Client: The target is the Holliday junction branch migration complex subunit RuvA.

Target sequence: MIGRLQGILLEKQPPEILLNVQGVGYELLLPMTSFYDLPEIGQETTLFTHLVVREDAHLLFGFAQKTDRTLFRELIKTNGVGPKLALAILSAMSVEQFAYAIEREELSKLTKIPGVGKKTAERLLVELKGKFKGVKQSDFFVESTHIPLSPSIESHSESSSDEAISALIALGYKPVEAEKMVKRVAKPELTSEQVIREALKVAL

Starting binder: MYERLFREFFRALERDREEAKRVMRRIIRELAKEGNPALYYGAWMILYGLRKGESREEIRREFRELREAIRRQ

Computed backbone of the complex, before any changes:
Amino acid sequence: MIGRLQGILLEKQPPEILLNVQGVGYELLLPMTSFYDLPEIGQETTLFTHLVVREDAHLLFGFAQKTDRTLFRELIKTNGVGPKLALAILSAMSVEQFAYAIEREELSKLTKIPGVGKKTAERLLVELKGKFKGVKQSDFFVESTHIPLSPSIESHSESSSDEAISALIALGYKPVEAEKMVKRVAKPELTSEQVIREALKVAL
Amino acid sequence: MYERLFREFFRALERDREEAKRVMRRIIRELAKEGNPALYYGAWMILYGLRKGESREEIRREFRELREAIRRQ
């Protein structure tokens, strides 16, 4: 199984790239969210990979982040979700956004994705709810105790701050700690991703 | 606007796979203007399937799914 490739980006045309690894050109299929993280053509990049072997094809999928690949692998286990649909889901939203949609049972966000009908969306909700720790490192689907957030989150509740707190809890921080970390660094102009990044810098 | 392109795509798919690719590229161009990553990616996946020789039946099914998602937008 090919788990990781590091090489020179030669071509990019969604959904496909060509990556030169020591003279071997690998064709990889990426979700759009990983496409946004690609460097300029001619520069080096590293992708986490997943190989799918079919009778008529070998398909290599690539992801900018390991958590993207972890979600991909869990998505394709769901009946009615193949690799193409899993890439479409990862193209429509980040792992964090998808986890939020599942936990909030936002069926309408899921069904906007081509190929995700009501039945498939409901199956995703049933099979994945309570398992989202897509922001937890390699233990993405470790059974986690659902820890309710404090109801005292204020009207200062920027969507970015709430998402960052939830992400830190999913990474294993206690709710009180996650709230402190976010409050320490939160600014109105920062995205949840930026707040998480800054909070982790301070905590480490 | 999309409805005209949808009719053109189905017509092209039945007659000439190269023309279907050209229509699909036009749909992709329009979707790029709208900023919906799922629709944009879905359209690229259909073009990819056309290039790789997916069956006409499979392409038609995928395109119907894209069409319905565009209509729900």

Consultant: Every structure and binding outcome here is a computed prediction, not a measurement.

Client: What comes of the binder mutations Tyr48→Trp and Arg51→His?

Consultant: The pair scores above the start and becomes the running best. On binder helix 3, Trp48 keeps tyrosine's contacts with target Pro15, Glu16 and Leu29, reaches Leu59 and Lys84, and hydrogen-bonds to Glu16. The larger ring plausibly outweighs losing binder Arg51's salt bridge to that glutamate.

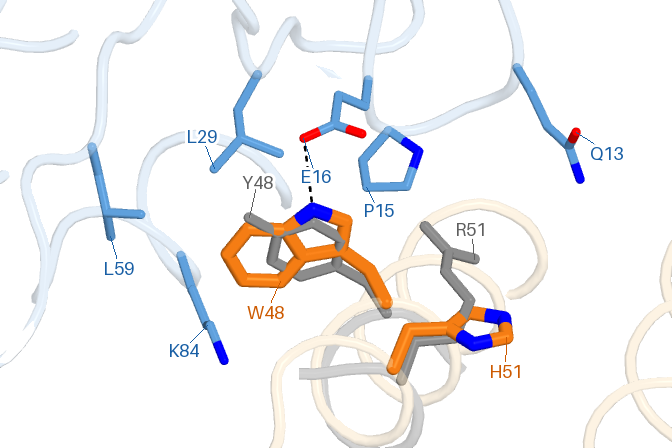
Tyr48→Trp and Arg51→His, with old side chains gray, new ones orange, and target residues including Glu16 and Leu59 blue. These views use one predicted model apiece and draw its polar contacts as dashes; the discussion ignores those that don't recur across predictions.

Client: What about Leu39→Val, Tyr41→Met, Trp48→Glu and Ala69→His?

Consultant: Predicted affinity decreases sharply, with no reliable pose. Binder Tyr41 and Trp48 covered largely nonpolar surface, so losing both rings may hurt, while Leu39 and Ala69 lay against target Pro114.

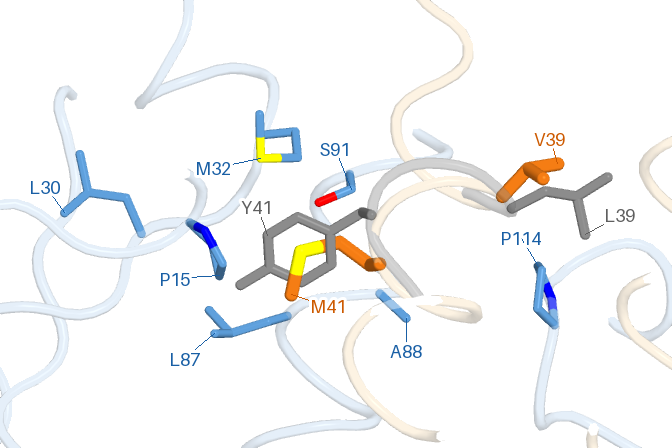
Tyr41→Met and Leu39→Val with target Met32, Leu87 and Pro114.

Client: And Tyr41→Ser, Trp48→His, Glu65→Ser and Ala69→Val?

Consultant: This step scores far below the running best, and its placement is uncertain. Serine is probably too small to fill tyrosine's site among target Pro15, Met32 and Leu87.

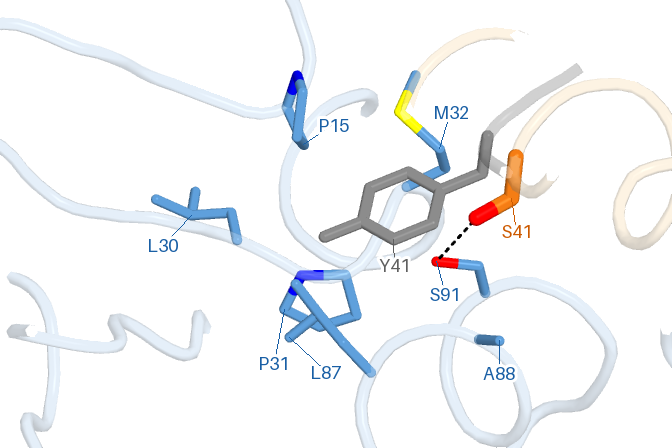
Tyr41→Ser with target Pro15, Met32 and Leu87.

Client: How do Trp44→Ile, Glu65→Lys, Leu66→Met and Arg72→Tyr fare?

Consultant: They are predicted to weaken binding greatly. Binder Trp44 rested on target Gln13 and Pro14, and the other three lined the target's Thr111 to Gly115 stretch. Without a dependable pose, the cause stays open.

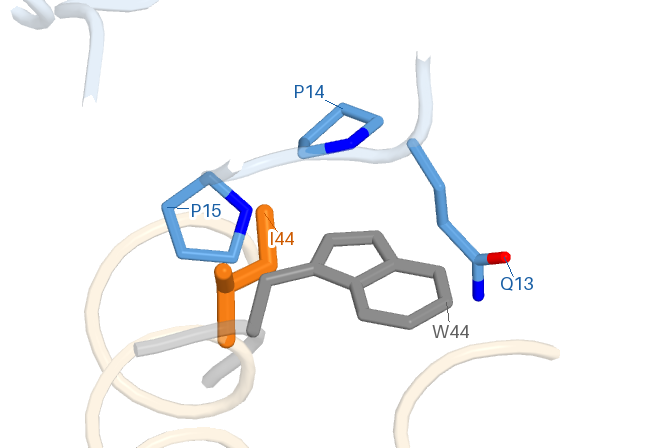
Trp44→Ile with target Gln13, Pro14 and Pro15.

Client: What follows from Tyr40→Ile, Glu54→Lys, Glu62→His and Glu65→Gln?

Consultant: The variant is far inferior by the score and cannot be placed confidently. Binder Glu54 and Glu62 formed salt bridges with target Lys84, which a new lysine could repel. The ring against target Met32 also goes.

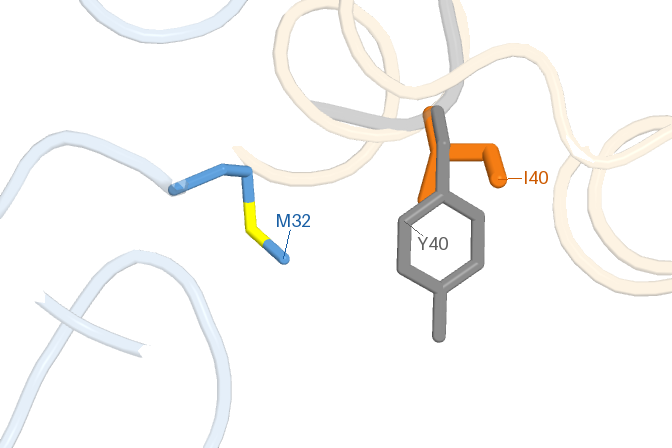
Tyr40→Ile with target Met32.

Client: Suppose the mutations are Tyr41→Asn and Trp44→Leu?

Consultant: Predicted affinity decreases. In a shifted pose, Asn41 retains only target Met32 and Ser91, losing the hydrogen bond to Leu30's backbone, and Leu44 merely grazes the target. The smaller side chains seem to cover too little.

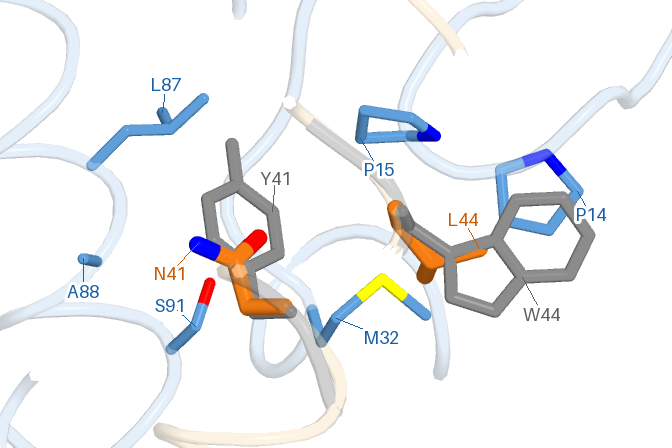
Tyr41→Asn and Trp44→Leu with target Pro15, Met32 and Ser91.

Client: What do Ala38→Phe and Trp48→His do?

Consultant: They score far below the running best, leaving the pose unresolved. Phenylalanine may crowd target Ala92, where alanine fitted, and histidine offers less packing surface than tryptophan.

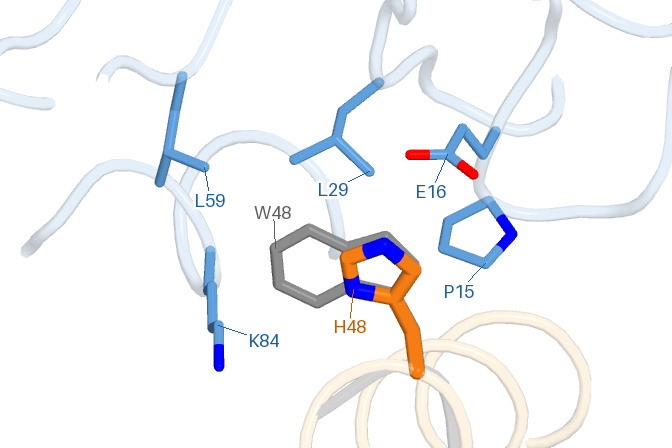
Trp48→His with target Glu16, Leu29 and Leu59.

Client: And Glu62→Asp, Glu65→Gln, Ala69→Leu and Arg72→Leu, all on helix 4?

Consultant: A large decrease in predicted affinity follows, with no trustworthy pose. Shorter Asp62 might reach target Lys84 less easily, or bulkier Leu69 might crowd target Pro114, but neither is isolated.

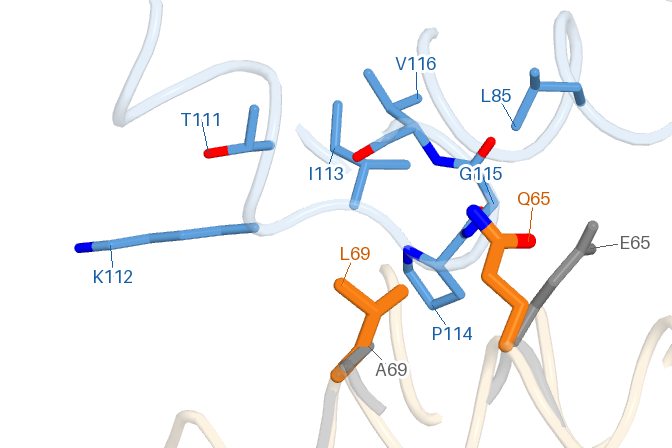
Glu65→Gln and Ala69→Leu with target Pro114 and Gly115.

Client: How about Glu34→Asp, Tyr41→His, Glu62→Met and Glu65→Asp?

Consultant: That set is inferior by the score. Met62 loses the salt bridge to target Lys84, and the binder shifts, with His41 hydrogen-bonding to target Glu193 and Ser91's backbone instead of Leu30's. New contacts around target Leu171 apparently do not compensate.

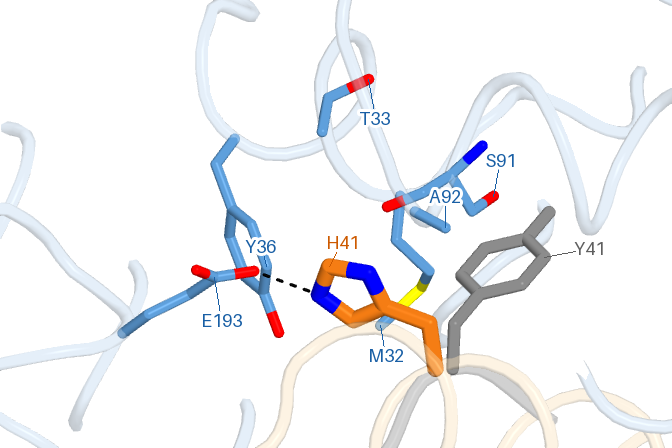
Tyr41→His with target Met32, Ser91 and Glu193.

Client: What happens with Lys52→Leu and Arg72→Leu?

Consultant: They are predicted to weaken binding. Leu52 trades salt bridges with target Glu16 and Glu27 for packing against Phe61 and Lys84 in a different pose, while Leu72 loses the hydrogen bond to target Thr111's backbone. Those polar links may have helped orient the binder.

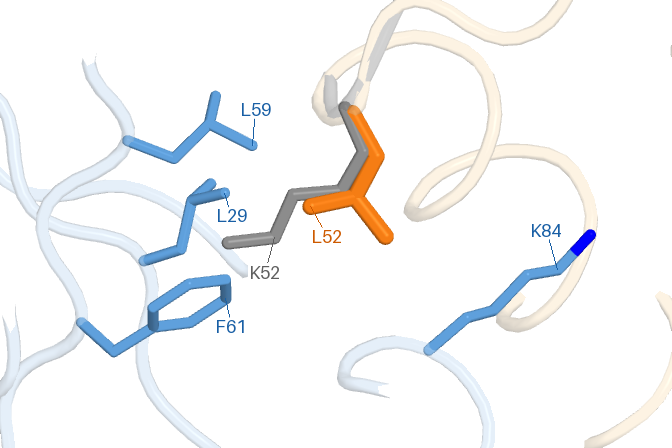
Lys52→Leu with target Phe61 and Lys84.

Client: And Glu54→Tyr with Glu62→Tyr?

Consultant: The pair scores far below the running best, and no clear pose emerges. Both acids, one in a loop and one on helix 4, paired with target Lys84, suggesting that neutral rings cannot replace their charge.

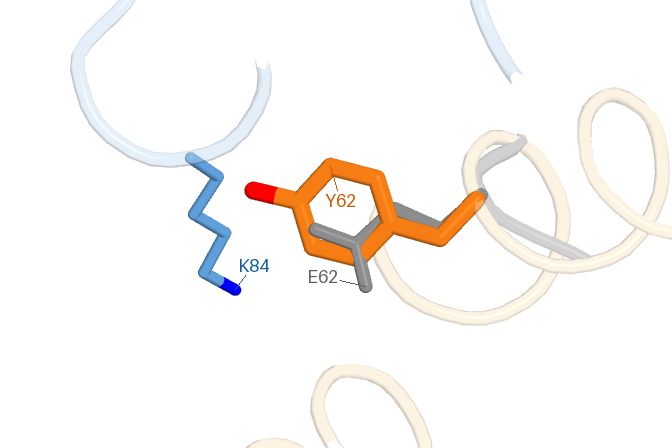
Glu62→Tyr with target Lys84.

Client: Where do Tyr40→Glu, Tyr41→Phe, Met45→Arg and Arg72→His lead?

Consultant: Predicted affinity decreases steeply. Phe41 keeps most of the packing but, lacking a hydroxyl, loses the hydrogen bond to target Leu30. Arg45 leaves target Pro15 and puts positive charge beside Lys84, and His72 drops the bond to target Thr111. Any of these could contribute.

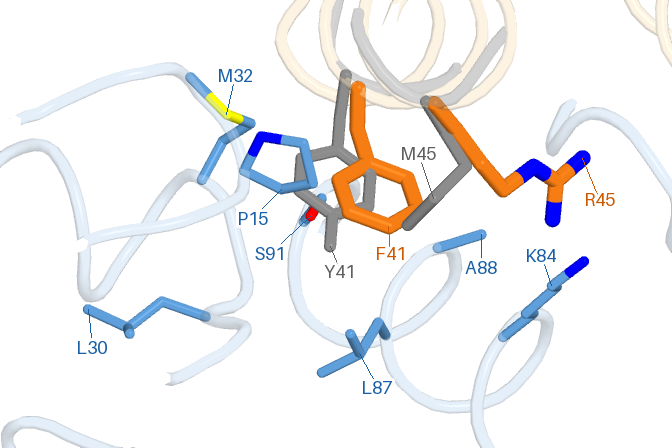
Tyr41→Phe and Met45→Arg with target Pro15, Leu30 and Lys84.

Client: What of Trp48→Val, Glu54→Trp, Glu65→Tyr and Leu66→Ile?

Consultant: By the score they are much inferior, and the pose is unreliable. Valine probably cannot span tryptophan's site around target Leu29 and Leu59, and target Lys84 loses an acidic partner.

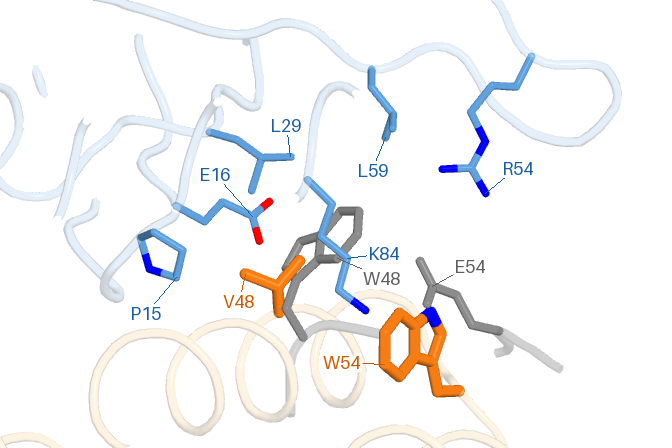
Trp48→Val and Glu54→Trp with target Leu29, Leu59 and Lys84.

Client: How about Tyr41→His, His51→Arg, Lys52→Arg and Glu65→Asp?

Consultant: This step is predicted to strengthen binding greatly, and all four mutations enter the running best. His41 keeps much of tyrosine's packing and the hydrogen bond to target Leu30, while Asp65 stays against target Gly115. Binder Pro37 now meets target Met32, and binder Glu58 gains a salt bridge to target Lys84.

Yet Arg51 makes no lasting contact and Arg52 gives up lysine's salt bridges, so the contacts explain the gain only partly. His41 and Asp65 also appeared in an inferior variant lacking Glu62, so their value seems to depend on context.

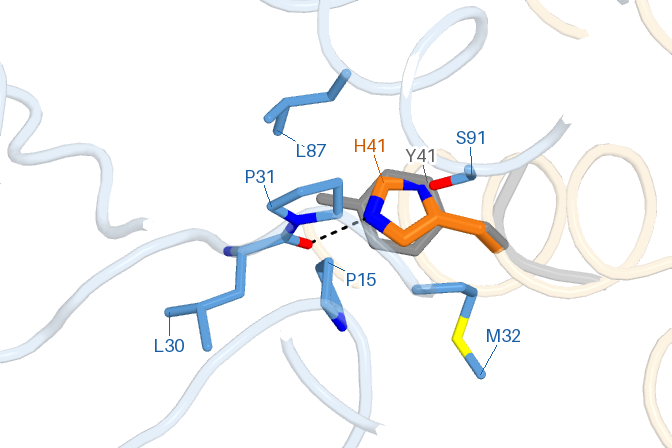
Tyr41→His with target Pro15, Leu30, Met32 and Leu87.

Client: What do Pro37→Ala, Glu58→Leu, Glu62→Asp and Leu66→Phe do?

Consultant: They score far below the new running best. The pose shifts, Ala37 leaves target Met32, and Leu58 cannot form a salt bridge with target Lys84, although Asp62 still does. Losing the newly gained contacts is a plausible cause.

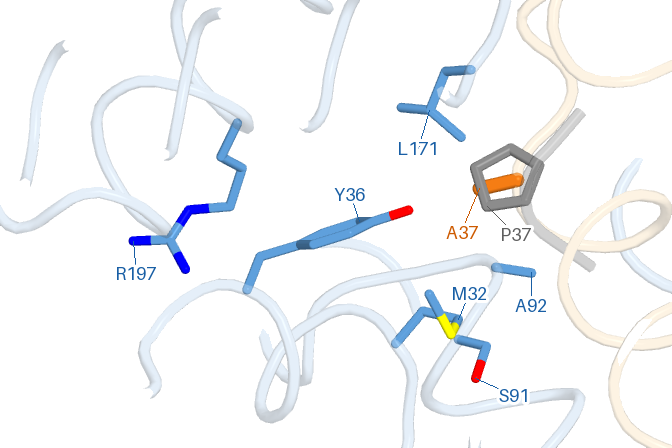
Pro37→Ala with target Met32 and Ser91.

Client: And Glu58→Lys with Asp65→Pro?

Consultant: Predicted affinity decreases greatly. Lys58 replaces a salt bridge with like charge near target Arg54 and Lys84. Pro65 still touches target Gly115 but may distort helix 4, and binder His41 loses its bond to target Leu30.

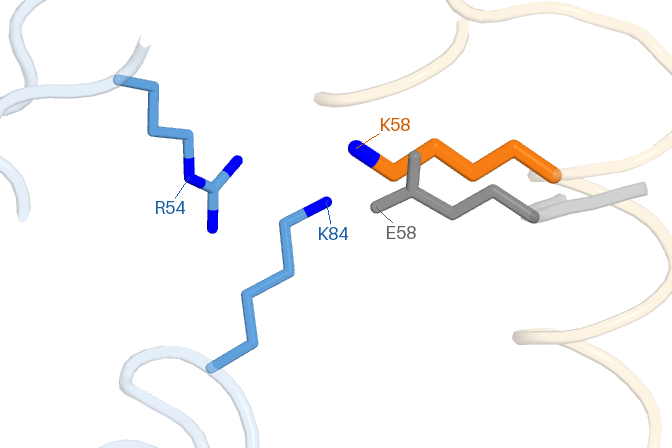
Glu58→Lys with target Arg54 and Lys84.

Client: How do Gly35→Ala and Met45→Tyr compare?

Consultant: They are far inferior by the score. Methionine lay against target Pro15 and Lys84, whereas Tyr45 reaches into binder His41's site and hydrogen-bonds to target Leu30, Met32 and Ser91. The pose shifts, and binder Pro37 and Tyr40 leave target Met32. The ring may displace its neighbors, though Ala35 could also strain its loop without touching the target.

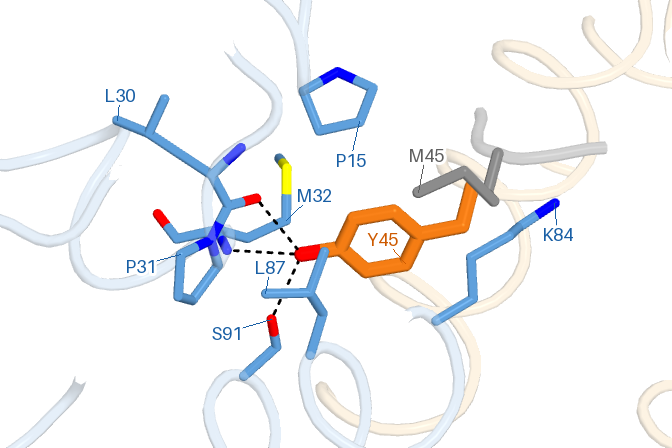
Met45→Tyr with target Leu30, Met32 and Ser91.

Client: What about Ala32→Gly and Arg72→Asn?

Consultant: Predicted affinity is essentially unchanged, so the running best stays. Binder position 32 has no steady contact either way. Asn72 loses the hydrogen bond to target Thr111, which therefore looks dispensable here.

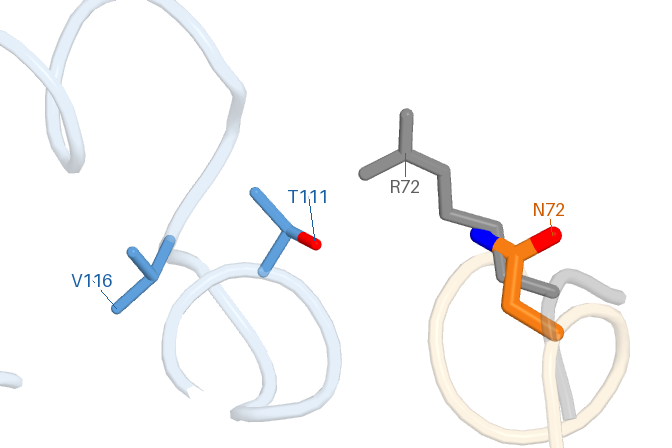
Arg72→Asn with target Thr111 and Val116.

Client: Which design ranks highest overall?

Consultant: The one carrying Tyr41→His, Tyr48→Trp, Lys52→Arg and Glu65→Asp, with position 51 back to arginine. It scores far above the start.

Its sequence: MYERLFREFFRALERDREEAKRVMRRIIRELAKEGNPALYHGAWMILWGLRRGESREEIRREFRDLREAIRRQ

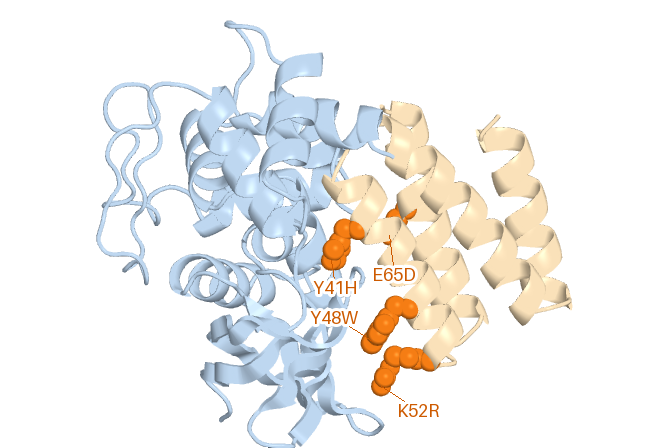
The final complex, with the target pale blue, the binder pale orange, and side chains that differ from the start as orange spheres.

Client: So what does this target want from a binder?

Consultant: The predictions favor helix 3 rings that both pack and hydrogen-bond: histidine or tyrosine at 41, reaching target Leu30's backbone, and tryptophan at 48, reaching target Glu16. Binder Pro37, Tyr40, Trp44 and Met45 cover the nonpolar surface around target Pro14, Pro15 and Met32. Also favored are glutamates at 54, 58 and 62 around target Lys84, and compact Ala38, Asp65 and Ala69 against target Ala92, Gly115 and Pro114.

They disfavor positive charge near target Lys84, loss of the rings at binder 41, 44 and 48, and extra bulk at 38, 45 or 69. Since every step combines mutations, each single-position preference remains an inference.